Target: ATPase AAA-type core domain-containing protein from Candidatus Pacearchaeota archaeon.

Target sequence: MKEYKRIYILGPQGSGKTLLAKRISKKLKISSFSLDDIYWKRKYTVKRGEAEKKKLLSKLLGKHKKWIIEGLSTSFVEGAVKQADLVIWLDLDHKLLSYRVIKRQLFGKGSLSGLRGLLNEIRDYKNKKGMYKKHRDLLKGNRKYIVLRSKRDVKKFLDELNNFTKTD

Starting binder, a 75-residue minibinder and the first reference: QELSREELAKVFANIEFDDPAEFFSFMLKQGKGARKALLEAAKEVPEEFFRELFSDENGKPLLDALLDMKKEAKQ

Predicted structure:
């Protein structure tokens, strides 16, 4: 009954958007795309302007009839969200997000001075501020979204997706 | 067994803990290098995040240890 062709995934840093996109891509055999590839002109050093990001996203949408897109940013994505036949909002527990971010900063090459900012953004998200409001507002009036609030919810969704593919 | 920071990074590349408290408990058991890394992160982490992270009964000994480390770092 549910045949998903265009799936949009949003959520905060540490929510596992990329991993979920890859797992869905493997199960449905639909290509996945990260907004990071559109957001950066030169990876992690030079950002693209808003008009260029919108043009690149529009080109991607026109080139592919089936797609999975995941990302944090909301400023240029309204067209993709409107075209999606499923939107997944990863709103996971702030303790899990915080632990993932702390682990990443401890063992990555990034600055520990940035850790406080990332944790404050996660707290803002928990308190329904900052990017949480932007994600909520992006989805206002959308009737095709679901919210996954735990690792258990994610597993349940993936298991349900398996059942659809098995019946075919 | 004491692991270097680099060795811990390799371990954590292959393992994700389901419970954040398990991660911090594991780190506290790994010896001076891992405890030093936690201390560096603890200097940047507001105390209320640790309180939220370890709010249940199983997390209290870990919270106490982390807060003690933060106090020592400020001296």
């Amino acid at each position: 009954m549910k045949e998903y062709k265009r799936i949009y995934i949003l959520g905060p840093q540490g929510s596992g958007k990329t991993l979920l996109a890859k797992r869905i891509s493997k199960k449905l055999k639909i290509s996945s795309f990260s907004l990071d590839d559109i957001y950066w002109k030169r990876k992690y050093t030079v950002k693209r302007g808003e008009a260029e990001k919108k043009k690149l996203l529009s080109k991607l949408l026109g080139k592919h009839k089936k797609w999975i897109i995941e990302g944090l940013s909301t400023s240029f994505v309204e067209g993709a969200v409107k075209q999606a036949d499923l939107v997944i909002w990863l709103d996971l527990d702030h303790k899990l997000l915080s632990y993932r971010v702390i682990k990443r900063q401890l063992f990555g090459k990034g600055s520990l001075s940035g850790l406080r900012g990332l944790l404050n953004e996660i707290r803002d998200y928990k308190n329904k501020k900052g990017m949480y409001k932007k994600h909520r507002d992006l989805l206002k009036g959308n009737r095709k979204y679901i919210v996954l609030r735990s690792k258990r919810d994610v597993k349940k969704f993936l298991d349900e997706l398996n059942n659809f593919t098995k019946t075919d | 067994q004491e692991l270097s920071r680099e060795e811990l990074a390799k371990v954590f590349a292959n393992i994700e803990f389901d419970d954040p408290a398990e991660f911090f408990s594991f780190m506290l058991k790994q010896g001076k290098g891992a405890r030093k890394a936690l201390l560096e992160a603890a200097k940047e982490v507001p105390e209320e995040f640790f309180r939220e992270l370890f709010s249940d009964e199983n997390g209290k000994p870990l919270l106490d240890a982390l807060l003690d480390m933060k106090k020592e770092a400020k001296q």

All structures and outcomes below are computed, not measured, so the binding effects seen in experiments may differ.

## Variant 1: positions 18 and 53

The mutations were isoleucine in place of Asp18 and aspartate in place of Leu53. Predicted binding was weaker, and the reference stayed as it was.

In the reference, Asp18, in the loop after the binder's first helix, formed a salt bridge with the target's Lys151. Leu53, on helix 4, rested against the target's Lys95. The model gave no dependable placement for the variant, so its new contacts cannot be read. Isoleucine carries no charge, so the bridge to Lys151 could not have survived, which may explain part of the loss. An acid at 53 might have been expected to attract Lys95, but any such benefit did not rescue the pair.

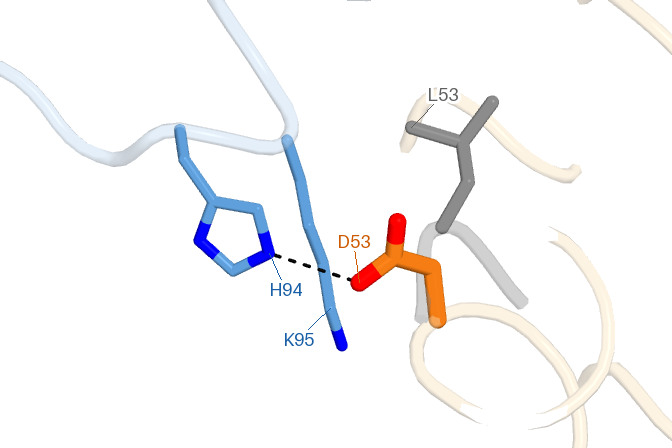
Aspartate in place of Leu53, near target residues His94 and Lys95, with the old side chain in gray, the new one in orange and the target's residues in blue. These views use one predicted model apiece and draw its polar contacts as dashes; the text counts only contacts that most of the models share.

## Variant 2: positions 38 and 52

Tyrosine was placed at two helical positions, replacing Leu38 on helix 3 and Glu52 on helix 4. Predicted binding was about the same, and neither mutation was carried forward.

Leu38 had no steady contact with the target. Glu52 did more: its side chain hydrogen-bonded to the target's His94 and formed a salt bridge with Arg123. Tyrosine gives up the negative charge but offers an aromatic ring, which can lie against histidine or arginine. That exchange may have been roughly even, though the variant's placement was too uncertain to show it.

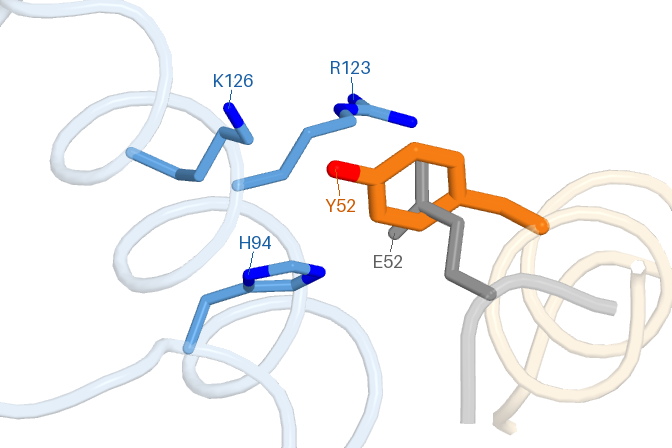
Tyrosine in place of Glu52, with target residues His94, Arg123 and Lys126.

## Variant 3: position 49

A single mutation, glutamine in place of Phe49 on helix 4, brought a large predicted gain. It was carried into the new reference.

Phe49 had packed against the target's Leu119 and Arg123. Gln49 instead hydrogen-bonded to Asn120. A likely reason is that a polar side chain suits this partly polar stretch of the target better than a greasy ring does. Contacts also shifted elsewhere: the backbone of Ile15 gained a hydrogen bond to Tyr99, Asp19 came to rest on Lys95, and Leu53 left Lys95. The mutation was made alone, so the gain belongs to it, including whatever these shifts contributed.

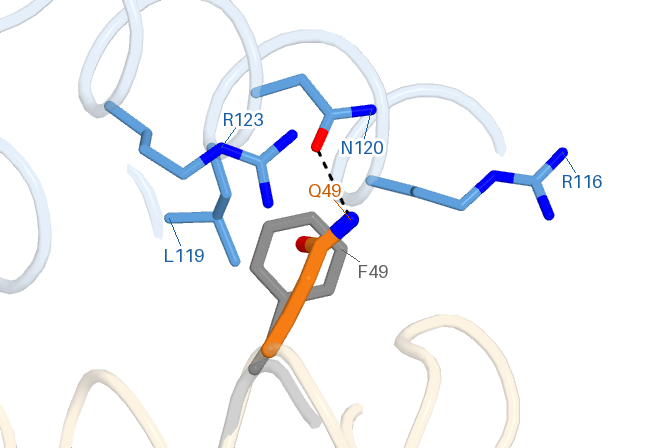
Glutamine in place of Phe49, with the old binder laid onto the new pose and target residues Arg116, Leu119, Asn120 and Arg123 shown.

## Variant 4: positions 46 and 52

Threonine in place of Pro46 was combined with phenylalanine in place of Glu52. Predicted binding was stronger, and both mutations joined Gln49 in the reference.

Position 46, in the loop before helix 4, touched the target's Arg116 before and after. Position 52 changed more. Glu52 had made a salt bridge with Arg123, whereas Phe52 packed across His94, Arg123 and Lys126. An aromatic ring can sit well against histidine and the long side chains of arginine and lysine, so this broader contact may have helped. Nearby, Glu48 took up a salt bridge with Arg123, and the side chain of Gln49 reached the backbone of Arg116. The two mutations were not separated here, so the gain is shared.

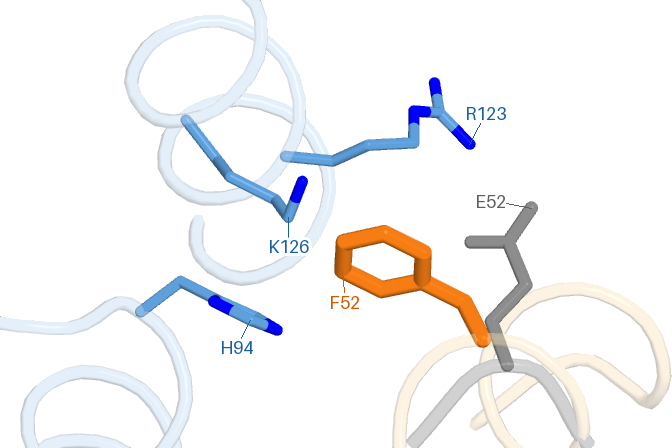
Phenylalanine in place of Glu52, with target residues His94, Arg123 and Lys126.

## Variant 5: positions 37 and 55

Methionine replaced Ala37 on helix 3, and aspartate replaced Ser55 near the end of helix 4. Predicted binding hardly moved, so the reference was kept.

Ala37 had made only slight contact with the target's Leu106. The longer Met37 covered both Leu106 and Phe107, a natural match of greasy surfaces. Asp55 came just within reach of Lys95, where Ser55 had made no steady contact. Against these additions, the backbone of Ile15 lost its hydrogen bond to Lys103. Extra contact at the edge does not always turn into a predicted gain.

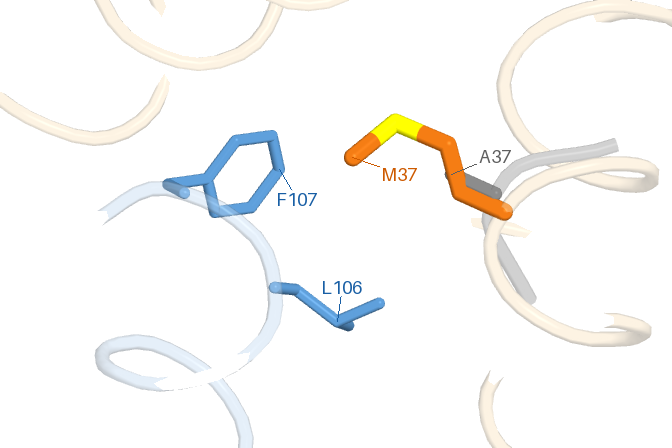
Methionine in place of Ala37, with target residues Leu106 and Phe107.

## Variant 6: positions 15 and 44

This variant carried alanine in place of Ile15, in the loop after helix 1, and histidine in place of Glu44, at the end of helix 3. The prediction was again level with the reference, which did not change.

Ile15 served the interface through its backbone, which hydrogen-bonded to the target's Tyr99 and Lys103. Ala15 kept both bonds, as might be expected when the side chain is not the part in use. Glu44 had packed on Leu112, with its backbone bonded to Arg116. His44 kept those contacts, added Ser113, and hydrogen-bonded through its side chain to the backbone of Leu112. Meanwhile Glu16 lost salt bridges with Arg100 and Lys151, which may have offset the additions.

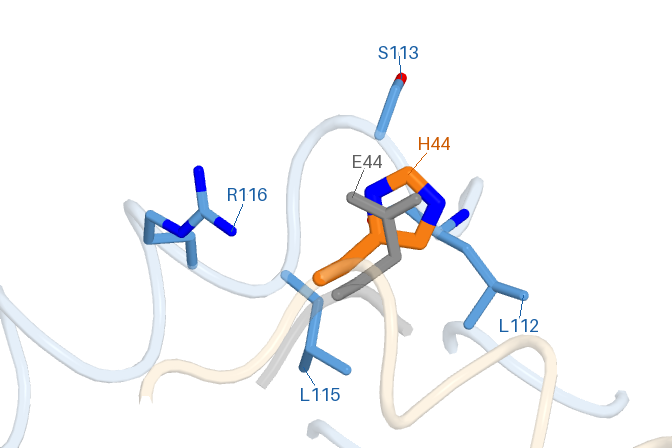
Histidine in place of Glu44, with target residues Leu112, Ser113, Leu115 and Arg116.

## Variant 7: positions 18 and 41

Tyrosine in place of Asp18 was tried together with arginine in place of Ala41 on helix 3. The predicted loss was large, and the reference stood.

Asp18 held Lys151 by a salt bridge and paired with Leu96 backbone to backbone. Tyrosine has no charge to offer that lysine. Ala41 lay lightly against Leu112 and Leu115, where a long, charged arginine is a poor match for greasy neighbors. Either change could have been harmful. The variant had no reliable placement, so their shares cannot be told apart.

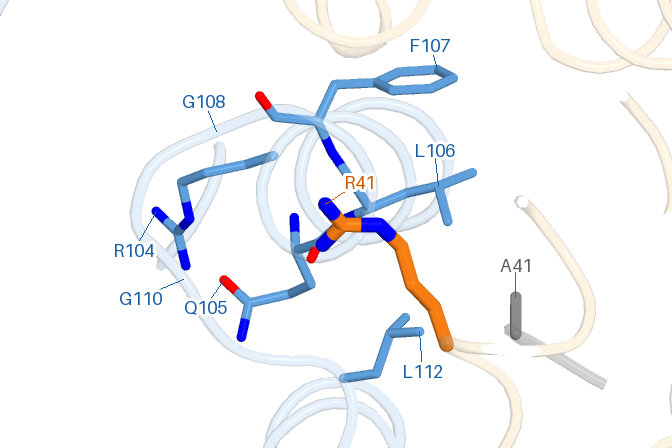
Arginine in place of Ala41, with the variant laid onto the earlier design's pose near target residues Leu106, Phe107 and Leu112.

## Variant 8: positions 20 and 27

Two mutations fell on helix 2: aspartate in place of Pro20 and lysine in place of Met27. Predicted binding was far weaker, and neither was kept.

Pro20 had packed among the target's Lys95, Ser98, Tyr99 and Ile102, while Met27 lay on Phe107. Both replacements put a charge where an uncharged side chain had been in close contact. The cost of crowding charge against greasy surface is a plausible reason, especially for lysine facing Phe107. Lys95 might have favored an acid at 20, but that was not enough to save the pair. No trustworthy new contacts were available.

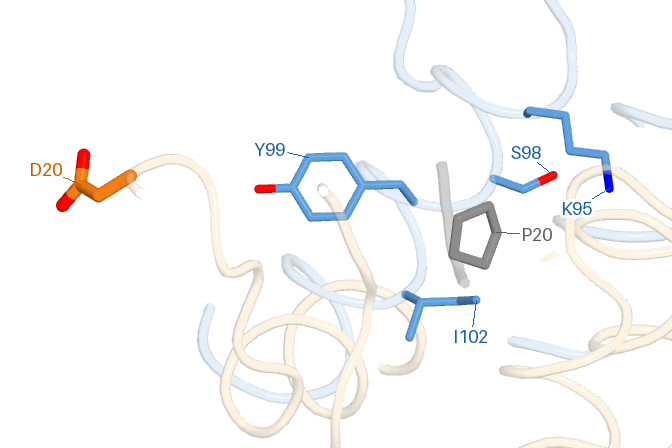
Aspartate in place of Pro20, with the variant laid onto the earlier design's pose and target residues Lys95, Ser98, Tyr99 and Ile102 shown.

## Variant 9: positions 5 and 53

Histidine replaced Arg5 on helix 1, and methionine replaced Leu53 on helix 4. The result was a predicted loss, leaving the reference in place.

Locally, little looked wrong. His5 still packed on Phe107 and added a side-chain hydrogen bond to the backbone of Leu106. Met53 kept Ser98 and Leu119 and added Ile102. The losses were in the loop between helices 1 and 2: Ile15 no longer bonded to Tyr99, Asp18 lost its backbone pairing with Leu96, and Asp19 left Lys95. The weaker prediction may reflect that loosening, but the contacts do not show which mutation caused it.

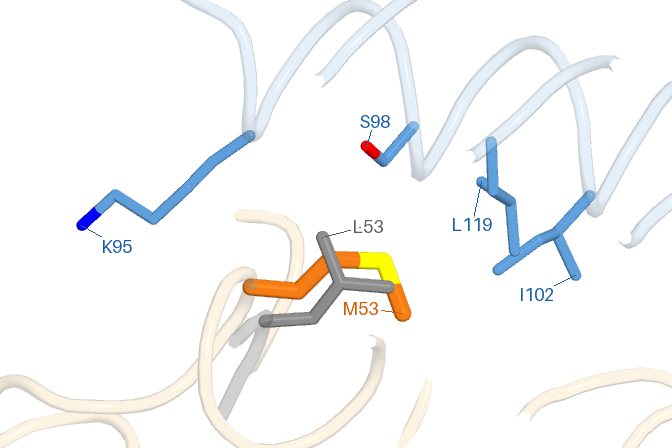
Methionine in place of Leu53, with target residues Lys95, Ser98, Ile102 and Leu119.

## Variant 10: position 52

Alanine in place of Phe52, tested alone, gave weaker predicted binding. Phe52 stayed in the reference.

The ring had covered His94, Arg123 and Lys126, and Ala52 made no steady contact with the target. Its side chain is probably too small to fill the space. The salt bridge between Glu48 and Arg123 also disappeared, as did the backbone bond from Glu44 to Arg116. Because nothing else was mutated, this variant shows that the phenylalanine side chain itself matters to the prediction.

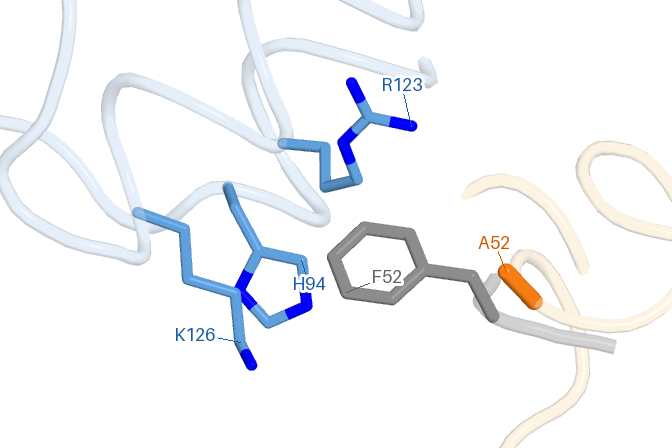
Alanine in place of Phe52, with target residues His94, Arg123 and Lys126.

## Variant 11: positions 49 and 54

Isoleucine in place of Gln49 and tyrosine in place of Phe54, both on helix 4, produced a large predicted loss. The reference was unchanged.

Gln49 had hydrogen-bonded through its side chain to Asn120 and to the backbone of Arg116, while packing on Arg116 and Leu119. Isoleucine's side chain cannot form hydrogen bonds, which probably accounts for some of the damage. Phe54 had no steady contact with the target, so its part is unclear. The variant's own placement was not dependable.

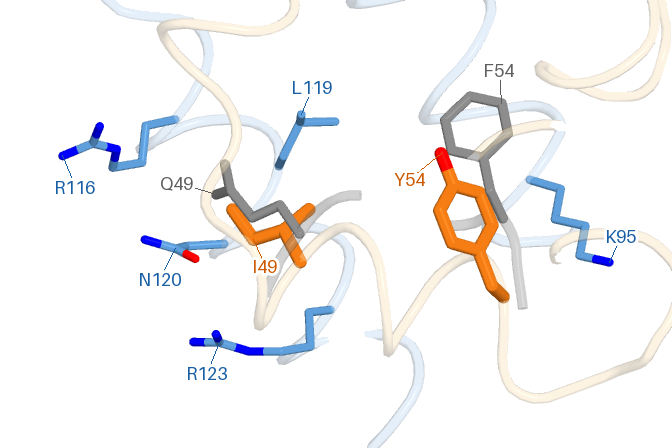
Isoleucine in place of Gln49 and tyrosine in place of Phe54, with target residues Lys95, Arg116, Leu119, Asn120 and Arg123.

## Variant 12: positions 44 and 46

Serine in place of Glu44 and tyrosine in place of Thr46 weakened predicted binding by a wide margin. Neither was carried forward.

Ser44 still touched Leu112 but lost the backbone bond to Arg116, which the backbone of Val45 took up instead. Tyr46 remained on Arg116, as Thr46 had been. Farther away, Ile15 lost its backbone bonds to Tyr99 and Lys103, and Phe17 moved off Tyr99. The local contacts alone do not explain so large a drop, and the pair leaves its source open.

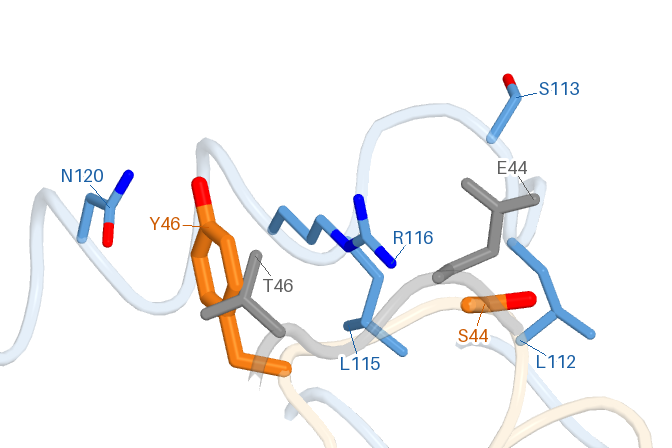
Serine in place of Glu44 and tyrosine in place of Thr46, with target residues Leu112, Ser113, Leu115, Arg116 and Asn120.

## Variant 13: position 23

Tyrosine in place of Phe23 on helix 2 was a small chemical change with a large predicted loss. The reference kept its phenylalanine.

Phe23 had packed among Tyr99, Ile102, Lys103, Leu106 and Phe107. Tyr23 kept only Tyr99 and Lys103. The added hydroxyl is polar and probably sits poorly among such greasy neighbors. Arg5 also left Phe107, and Phe17 left Tyr99. As a lone mutation, it ties the loss to this position.

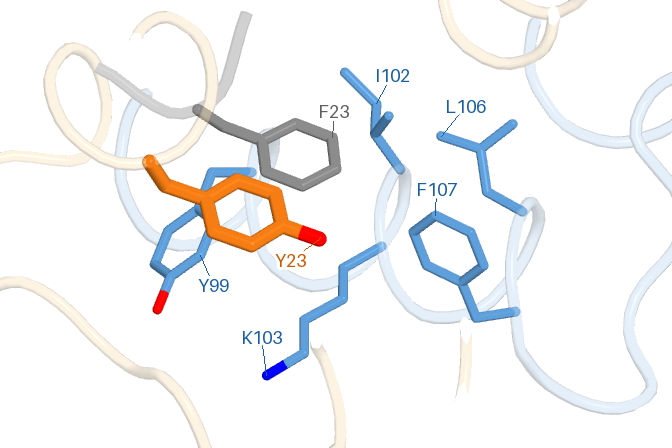
Tyrosine in place of Phe23, with target residues Tyr99, Ile102, Lys103, Leu106 and Phe107.

## Variant 14: positions 44 and 45

Histidine in place of Glu44 was paired with methionine in place of Val45, in the loop that follows. Predicted binding was stronger, and both mutations entered the reference.

His44 packed on Leu112 and Leu115 and kept a backbone pairing with Arg116. Met45 held the same partners as Val45, Leu115 and Leu119. Methionine's longer, flexible greasy side chain may suit those leucines. The same histidine had left the prediction level when combined with Ala15, so the credit here cannot be assigned to either mutation.

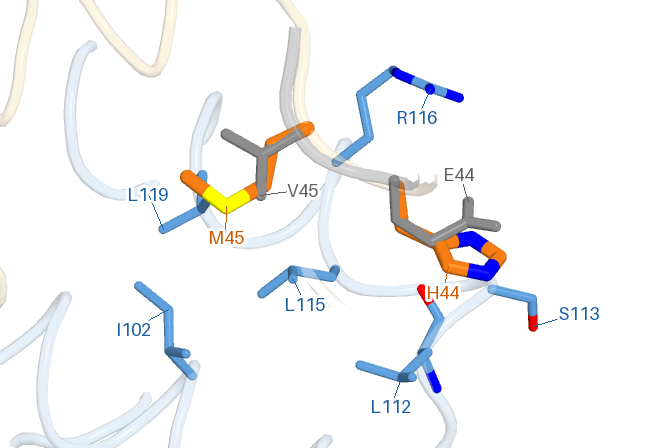
Histidine in place of Glu44 and methionine in place of Val45, with target residues Ile102, Leu112, Ser113, Leu115, Arg116 and Leu119.

## Variant 15: positions 12 and 37

Methionine in place of Phe12 on helix 1 and valine in place of Ala37 on helix 3 left predicted binding essentially where it was. The reference was retained.

Met12 still packed on Phe107, and its backbone still bonded to Lys103. Val37, like Ala37, touched Leu106 and Phe107. Greasy side chains replaced greasy side chains, which may be why so little changed. Small contacts from Arg5, Pro20 and Phe23 were lost, while Glu16 gained a salt bridge with Lys103.

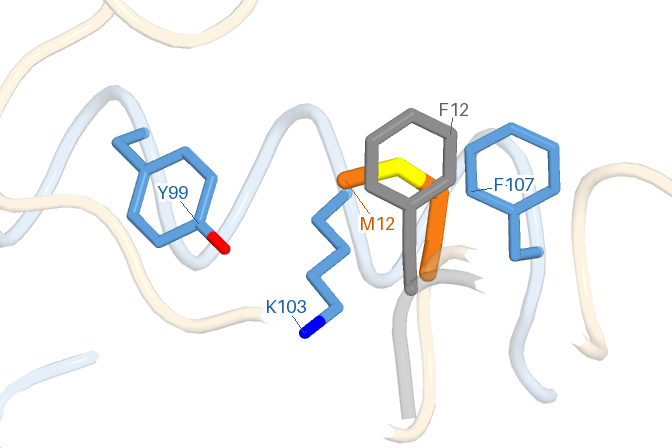
Methionine in place of Phe12, with target residues Tyr99, Lys103 and Phe107.

## The final design

The last reference was the best design overall, with predicted binding far stronger than the start. It carried Gln49, Thr46, Phe52, His44 and Met45.

Final binder sequence: QELSREELAKVFANIEFDDPAEFFSFMLKQGKGARKALLEAAKHMTEEQFRFLFSDENGKPLLDALLDMKKEAKQ

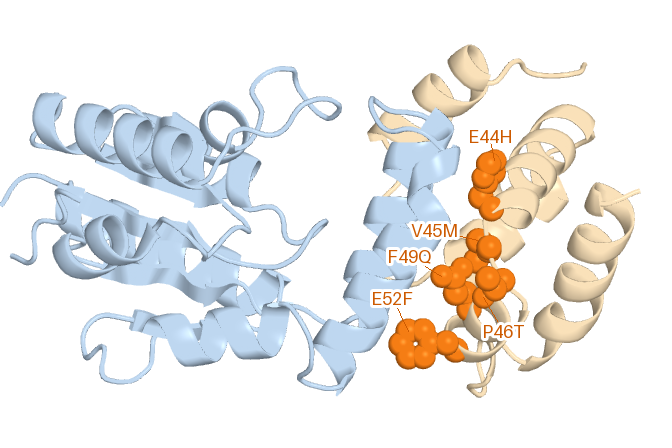
The whole final complex, with the target in pale blue, the binder in pale orange and the side chains that differ from the start as orange spheres.

## What this target wants from a binder

The predictions favor a greasy core around the target's Leu106 and Phe107, built from Leu8, Ala9, Phe12, Phe23 and Met27. Position 23 wants phenylalanine; even tyrosine was costly. Position 12 appeared to accept methionine, and position 37 took small or medium greasy side chains without a clear change.

On helix 4, position 49 favors glutamine, which can hydrogen-bond near Arg116 and Asn120; phenylalanine was worse there, and isoleucine did badly in a pair. Position 52 favors a broad aromatic ring over His94, Arg123 and Lys126, and alanine was too little. Leucine remains the safest choice at 53, though both alternatives were tested only in pairs.

In the loop after helix 1, an acid at 18 suits Lys151. Both uncharged replacements came with losses, again in pairs. The backbone at 15 bonds to Tyr99 and Lys103, so the loop's shape probably matters more than that side chain. Histidine at 44 with methionine at 45 is favored as a combination beside Leu112, Leu115 and Leu119.

The main thing to avoid is charge pressed against the greasy surface, as the pairs with Arg41 and with Asp20 and Lys27 suggest, though neither pair shows which mutation did the harm.